The target is the PoNe immunity protein domain-containing protein.

Target sequence: RKRRDILNRDWFLHFIGSKGKNLNLERKCACKEHELIKEFIATQDIEFLHQYMKKHTRLRDPLDTWDLEGAAIVKLMNLDKEEFKQYKYFPYDLI

Starting binder: MEYLYRQMREALENRLPGSRVSFDPSDVDIEIDGDVVTFVGTVTIERDGRTREVDAIVVHLFNGDLSSPPPISLVRIFN

Predicted starting complex, target first:
Amino acid sequence: RKRRDILNRDWFLHFIGSKGKNLNLERKCACKEHELIKEFIATQDIEFLHQYMKKHTRLRDPLDTWDLEGAAIVKLMNLDKEEFKQYKYFPYDLI
Amino acid sequence: MEYLYRQMREALENRLPGSRVSFDPSDVDIEIDGDVVTFVGTVTIERDGRTREVDAIVVHLFNGDLSSPPPISLVRIFN
């Protein structure tokens, strides 16, 4: 009961944790970066993911510098990591 | 199962420098789906003798071996 309520507070981790099986395109994301990932998934237009990667290089948290969420998407959806190698905080070596 | 609980605690502590994280197994749920392990629940964060309870999500993406550290750990803490 409480598990579902907690997962509903974060669209992105709900999607990743379910290996893409929990996809709710009508649900509002907590931030614009996640909305870009959602739009990529909905349209299959890779340019939305590139827009996400570009925004992440401008949003830095000293404790969370590496774009682990971007890496999770690339890994989960079996995308070509070479396409994202140019992004400063993309953790190419983790995948 | 003890190893997975330890990894979840360490992931939370890594995102909370100076804090210790604990939880009752009855307040948390772990779901394993191949290489993806999801922890969801309420944890206790202790820092400088003070404690607070928060809801949290940890998603580990393993690389074929759940007994090795996951290369990607995603953490969300709801204050």

Every structure and binding outcome here comes from computation, with no experimental measurement behind it.

The first candidate changes binder L to Y at position 61 and R to Y at position 76. Binding is expected to fall far below that of the starting design. R76 forms salt bridges with target D10 and E69, whereas Y76 offers a hydrogen bond to E69. Y61 trades target I16 for L76, and the pose shifts. Lost charge pairing is a plausible cost, though either mutation could contribute.

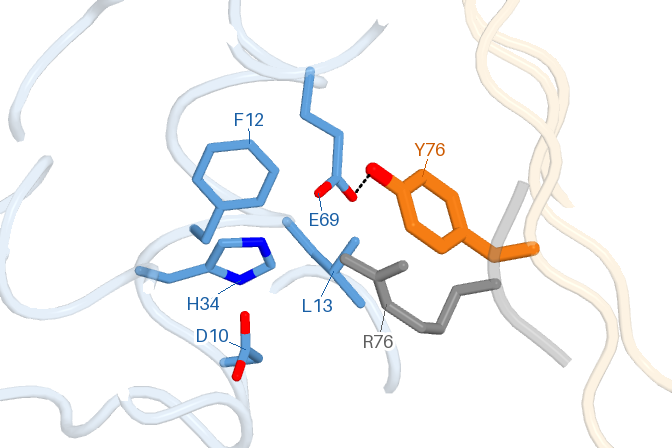
R to Y at position 76 near target D10, L13 and E69, with the old side chain gray, the new one orange and target residues blue. Each close-up shows one of several predicted models, with close polar atoms joined by dashes; the text follows the consensus of the predictions, so the two can differ.

Given I to M at position 72 and L to M at position 74, the model expects diminished binding. Both methionines reach further: M72 adds target L68, L94 and I95, and M74 adds target I16 and A72. Binder L61 loses target K75. The extra contacts may not repay the cost of ordering two flexible side chains.

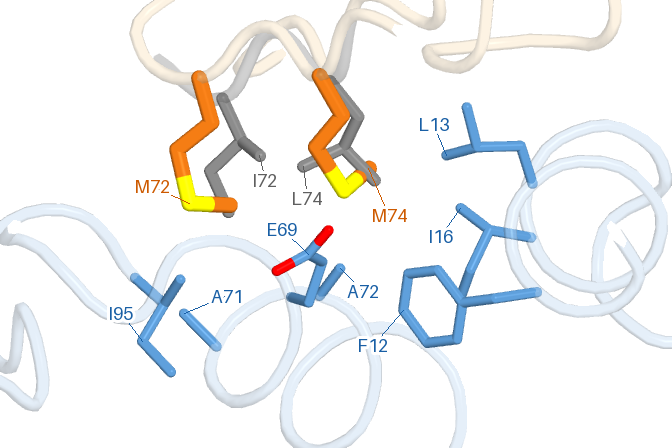
I to M at position 72 and L to M at position 74, near target L13, I16, A71 and I95.

P to G at position 17 with V to I at position 40 is predicted to be unfavorable. Glycine gives up the loop proline's contact with target L63. I40 meets the same target residues as valine (R3, I6 and L7), while binder T42 loses its hydrogen bond to target K2, so nothing seems to offset the losses.

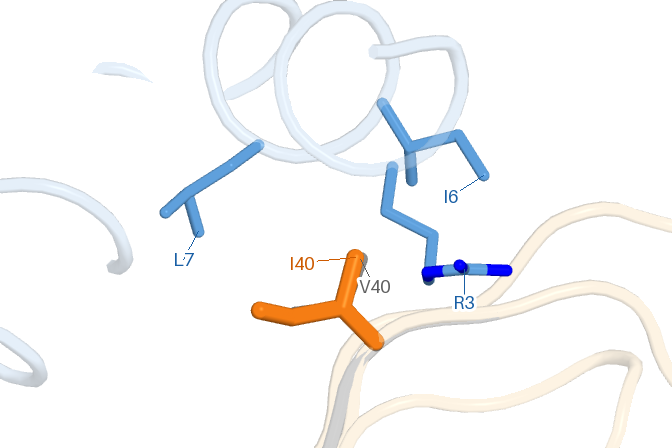
V to I at position 40, beside target R3, I6 and L7.

With V to W at position 36 and F to H at position 78, binding is expected to drop sharply. V36 normally lies against target G17 and K19, and F78 against target I6 and R9. The variant cannot be placed reliably, so crowding by tryptophan and poorer packing by histidine are only guesses.

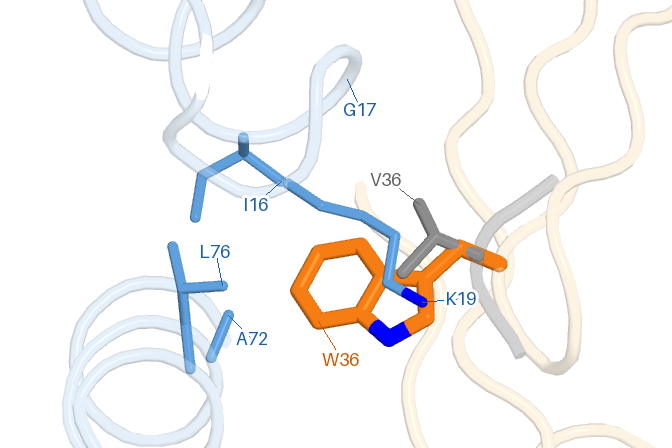
V to W at position 36, near target I16, G17 and K19.

For I to R at position 57 and R to K at position 76, the model expects much weaker binding. No dependable pose emerges. I57 sits on a hydrophobic patch of target I6, L7 and L13, where burying a charge is probably costly. Lysine may also struggle to span target D10 and E69 as arginine does.

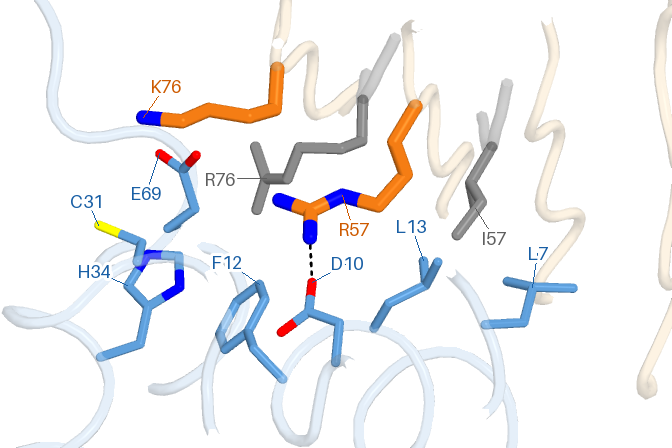
I to R at position 57 and R to K at position 76, near target L7, D10, L13 and E69.

D to E at position 33 with V to L at position 40 has essentially no predicted effect. E33 keeps the salt bridge to target K21 but not K19, and L40 loses target I6. Elsewhere, binder D35 picks up K19, and new backbone hydrogen bonds reach target R3 as binder E31 lets go of it. The exchanges appear to cancel, and the starting design stays the best so far.

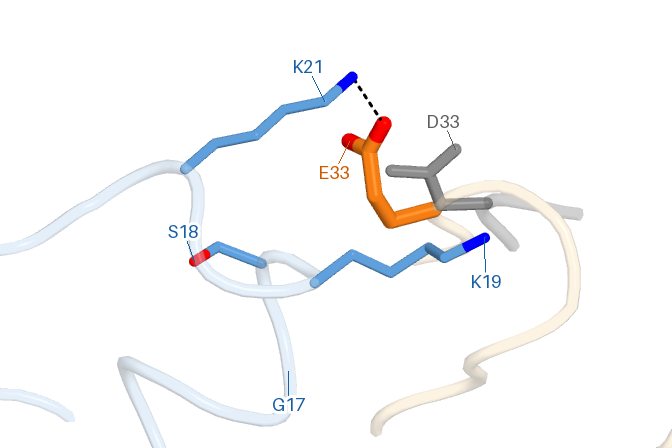
D to E at position 33, beside target S18, K19 and K21.

Once D to P at position 33 and G to M at position 34 are introduced, expected binding decreases greatly. Proline cannot form aspartate's salt bridges to target K19 and K21, and M34 only grazes K19, as glycine does. Binder D55 also loses its bridge to target R9. Adding a strand proline while removing a loop glycine may strain the backbone too.

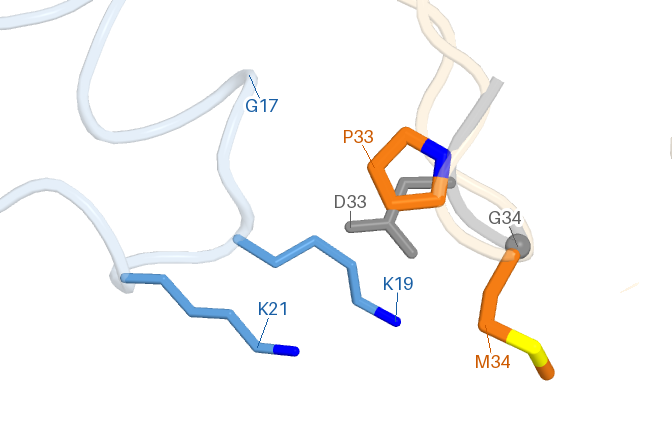
D to P at position 33 and G to M at position 34, near target G17, K19 and K21.

Given V to Y at position 36 and R to F at position 76, modelled binding is greatly diminished. Y36 gains a hydrogen bond to the backbone of target I16. F76 rests against target F12 and L13 but gives up the salt bridges to D10 and E69, again suggesting that an aromatic ring is a poor partner for this acidic spot.

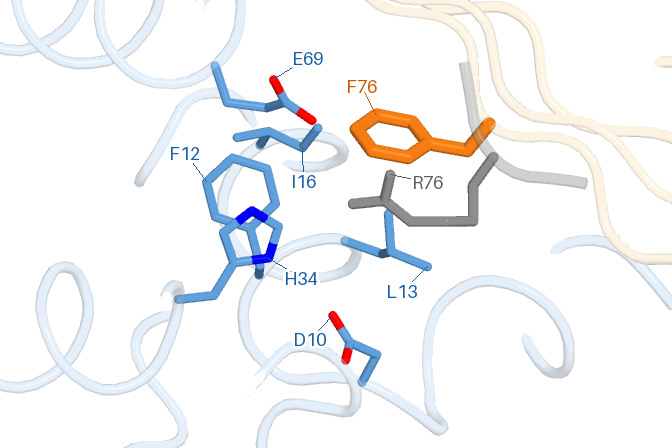
R to F at position 76, near target D10, F12, L13 and E69.

G to D at position 41 with P to Y at position 71 is predicted to be roughly neutral. Both original residues hardly reach the target, whereas D41 pairs with target K2 and Y71 lies against target K75 and I95. Binder L61 and F78 lose target K75 and I6 respectively, perhaps offsetting the gains. Neither mutation is kept.

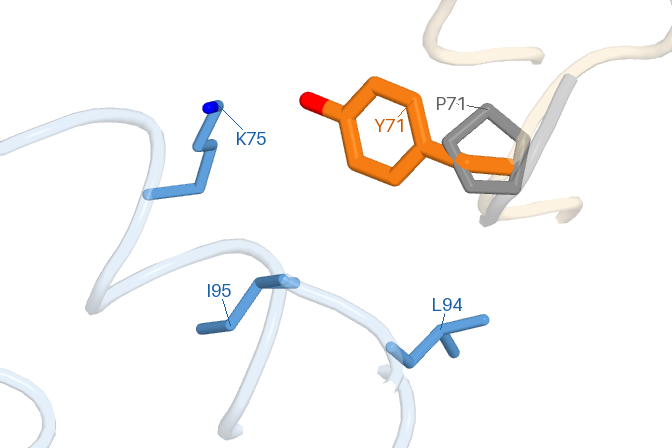
P to Y at position 71, beside target K75, L94 and I95.

With E to D at position 31 and L to R at position 61, binding is expected to fall far below the best design so far. The pose is too uncertain to read. A shorter acid may miss target R3, while arginine puts a positive charge where leucine meets target I16, A72 and the already positive K75.

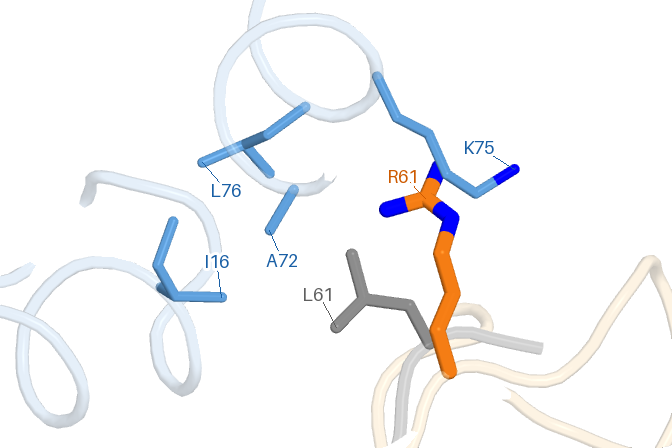
L to R at position 61, overlaid on the earlier design's pose near target I16, A72 and K75.

For V to I at position 75 and F to Q at position 78, the model expects a large loss of binding. I75 lacks even valine's glancing contact with target L13. Q78 keeps target I6 but loses R9, and the salt bridges from binder E31 to target R3 and binder D33 to target K19 disappear. Glutamine may be a poor substitute for the ring's broad nonpolar face.

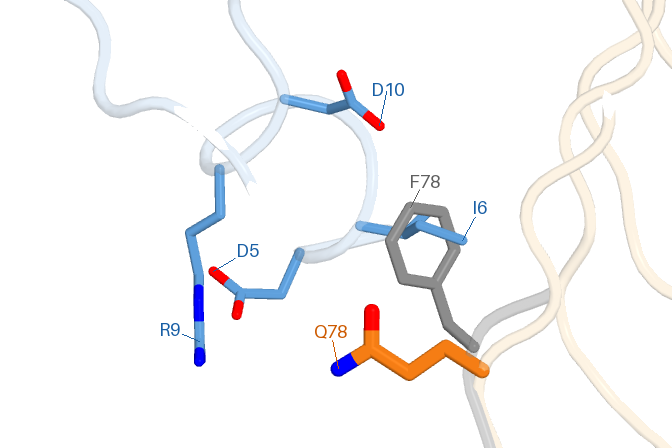
F to Q at position 78, near target I6, R9 and D10.

D to W at position 55 with P to M at position 71 is predicted to be strongly unfavorable. There is no trustworthy pose to inspect. D55 normally touches target I6 and pairs with R9, so replacing it with a bulky neutral ring is a reasonable suspect, though methionine's share is unknown.

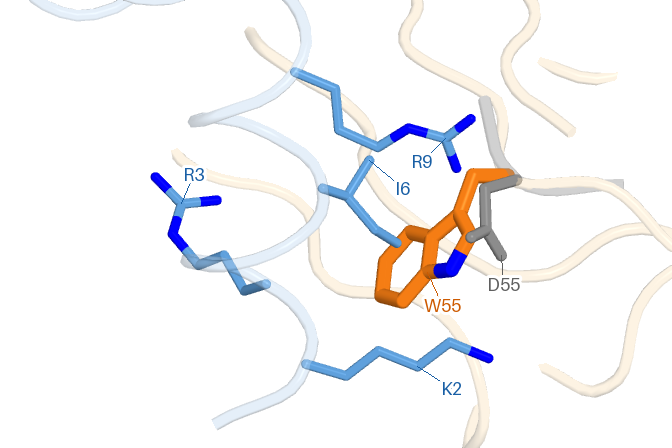
D to W at position 55, overlaid on the earlier design's pose near target K2, I6 and R9.

Once L to E at position 61 and F to Y at position 78 are made, expected binding drops steeply. The model cannot settle on a bound arrangement. Glutamate might pair with target K75, but it would also face the nonpolar I16 and A72. Tyrosine adds a hydroxyl that the site by target I6 and R9 may not accommodate.

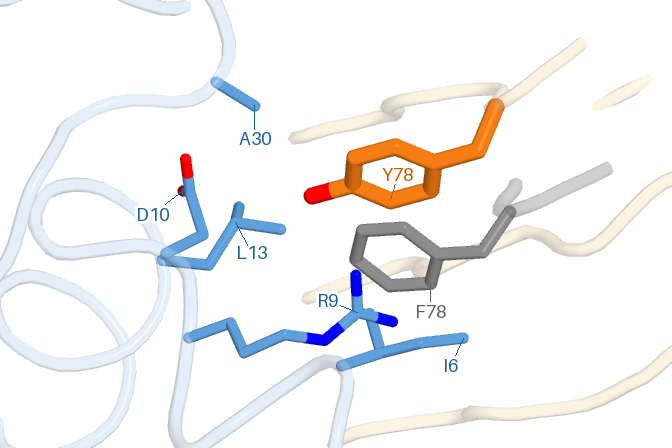
F to Y at position 78, near target I6, R9, D10 and L13.

Given E to K at position 31 and L to F at position 74, the model expects about the same binding. K31 still touches target R3 but has no salt bridge. F74 keeps leucine's partners and adds target F12 and A72, while binder P17, V59 and L61 shed contacts. Broader packing may balance those losses, and the pair is not carried forward.

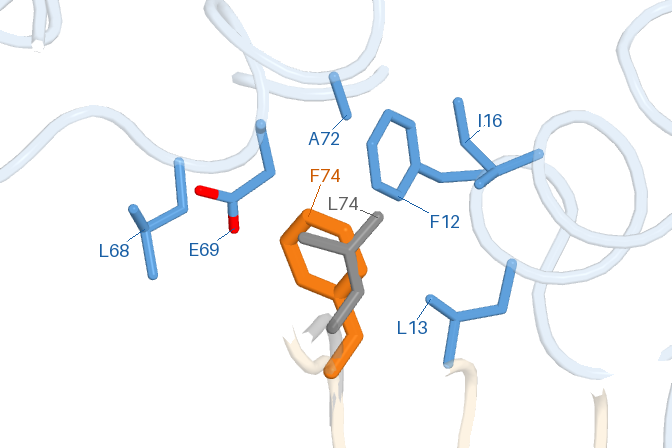
L to F at position 74, among target F12, L13, L68, E69 and A72.

E to R at position 31 with F to Y at position 78 is unfavorable in the prediction. R31 leaves target R3, plausibly through charge repulsion, and only skims target G17 and S18. Y78 holds target I6 but loses R9, which also loses its salt bridge with binder D55.

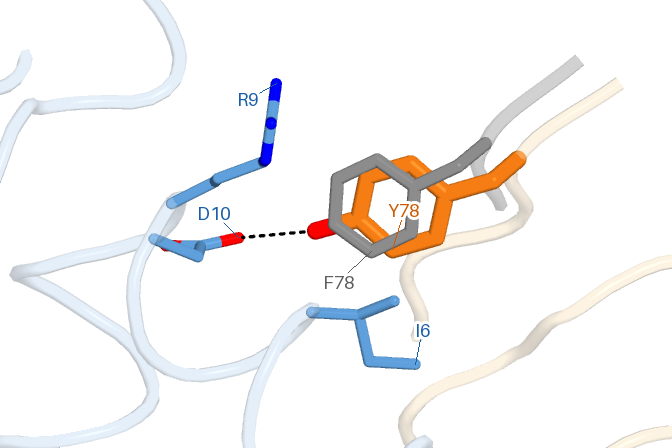
F to Y at position 78, beside target I6, R9 and D10.

With N to E at position 63 and P to L at position 71, binding is expected to increase, making this the best design so far. Where proline scarcely reaches target L94, leucine settles against both L94 and K75, probably extending the hydrophobic interface. E63 stays on the fringe of target K75, like asparagine, though its charge could help at a distance. Binder L61 loses K75, and binder D35 replaces D33 in pairing with target K19. Both mutations carry forward.

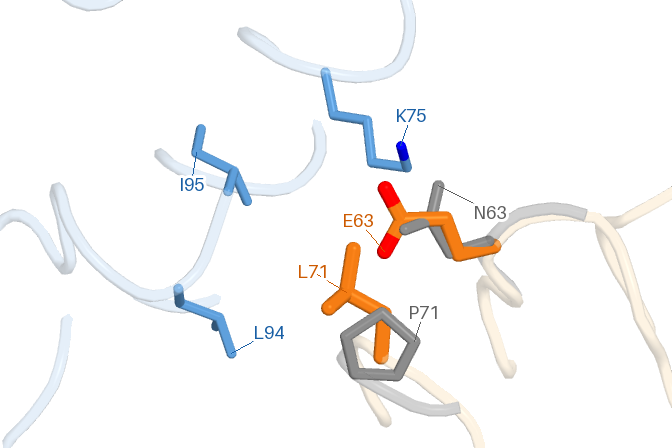
P to L at position 71 and N to E at position 63, near target K75, L94 and I95.

Given F to P at position 39 and A to V at position 56 on that background, the model expects improved binding, and both are kept. Direct contacts do not explain it: F39 has no stable target partner, P39 only brushes target R3, and position 56 remains marginal to target I6. Elsewhere, binder D29 and D33 gain backbone hydrogen bonds to target R3 and K19 respectively, and D33 recovers its K19 salt bridge. The mutations may act indirectly, by adjusting how the sheet sits.

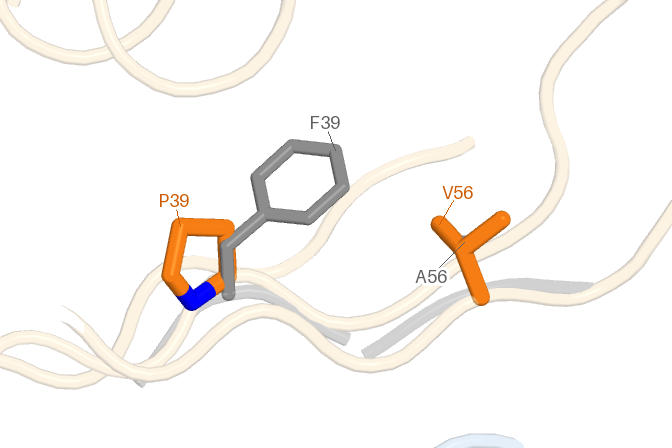
A to V at position 56 and F to P at position 39, with no target residue close enough to draw.

D to E at position 29 with E to S at position 63 has no appreciable predicted effect against the best design so far, and is not kept. E29 retains the packing and backbone hydrogen bond with target R3 but loses the salt bridge. S63 drops the faint contact with target K75, while binder P17 regains target L63. Neither lost interaction appears essential.

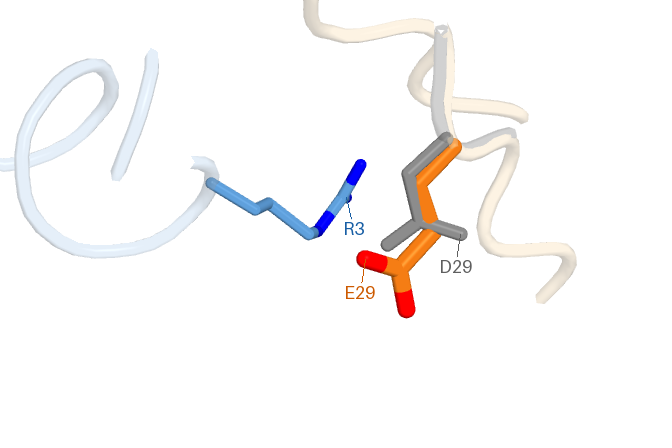
D to E at position 29, beside target R3.

The best design overall carries F to P at position 39, A to V at position 56, N to E at position 63 and P to L at position 71. It is predicted to bind far better than the start, with a confidently modelled interface.

Final binder: MEYLYRQMREALENRLPGSRVSFDPSDVDIEIDGDVVTPVGTVTIERDGRTREVDVIVVHLFEGDLSSPPLISLVRIFN

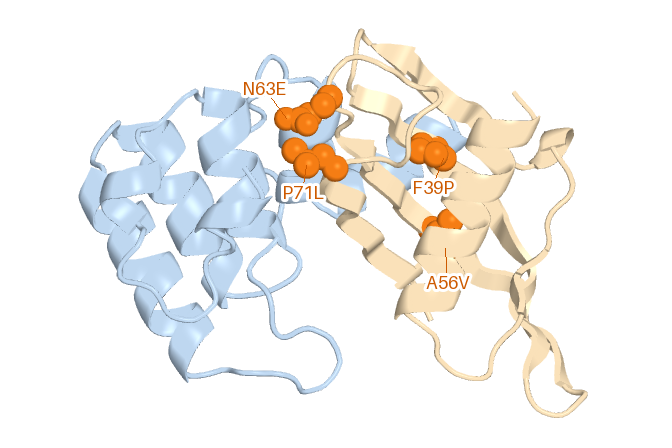
The whole final complex, with the target pale blue, the binder pale orange and side chains that differ from the start as orange spheres.

For this target, the predictions favor a sheet with a nonpolar center and charged edges. Binder V40, I57, V59 and L74 cover the helical surface formed by target I6, L7, L13, I16 and L68. Binder L61, L71 and I72 extend that patch toward target A71, A72, K75 and L94. A compact V36 suits target G17, and F78 suits target I6 and R9.

Around this center, the predictions favor acids at binder positions 29 and 31 for target R3, at 33 for K19 and K21, and at 55 for R9, plus arginine at 76 for target D10. The acids facing R3 look the most negotiable. Backbone hydrogen bonds from binder D29, D33 and T38, and a hydrogen bond from T42 to target K2, complete the edge.

Because the mutations come in pairs, individual preferences remain inferences. With that caveat, the predictions argue against charges at binder positions 57 and 61, large rings at 36 and 55, proline at 33, and replacing R76 or making F78 more polar. Extra contacts alone do not reliably improve predicted binding, so check what each mutation costs elsewhere.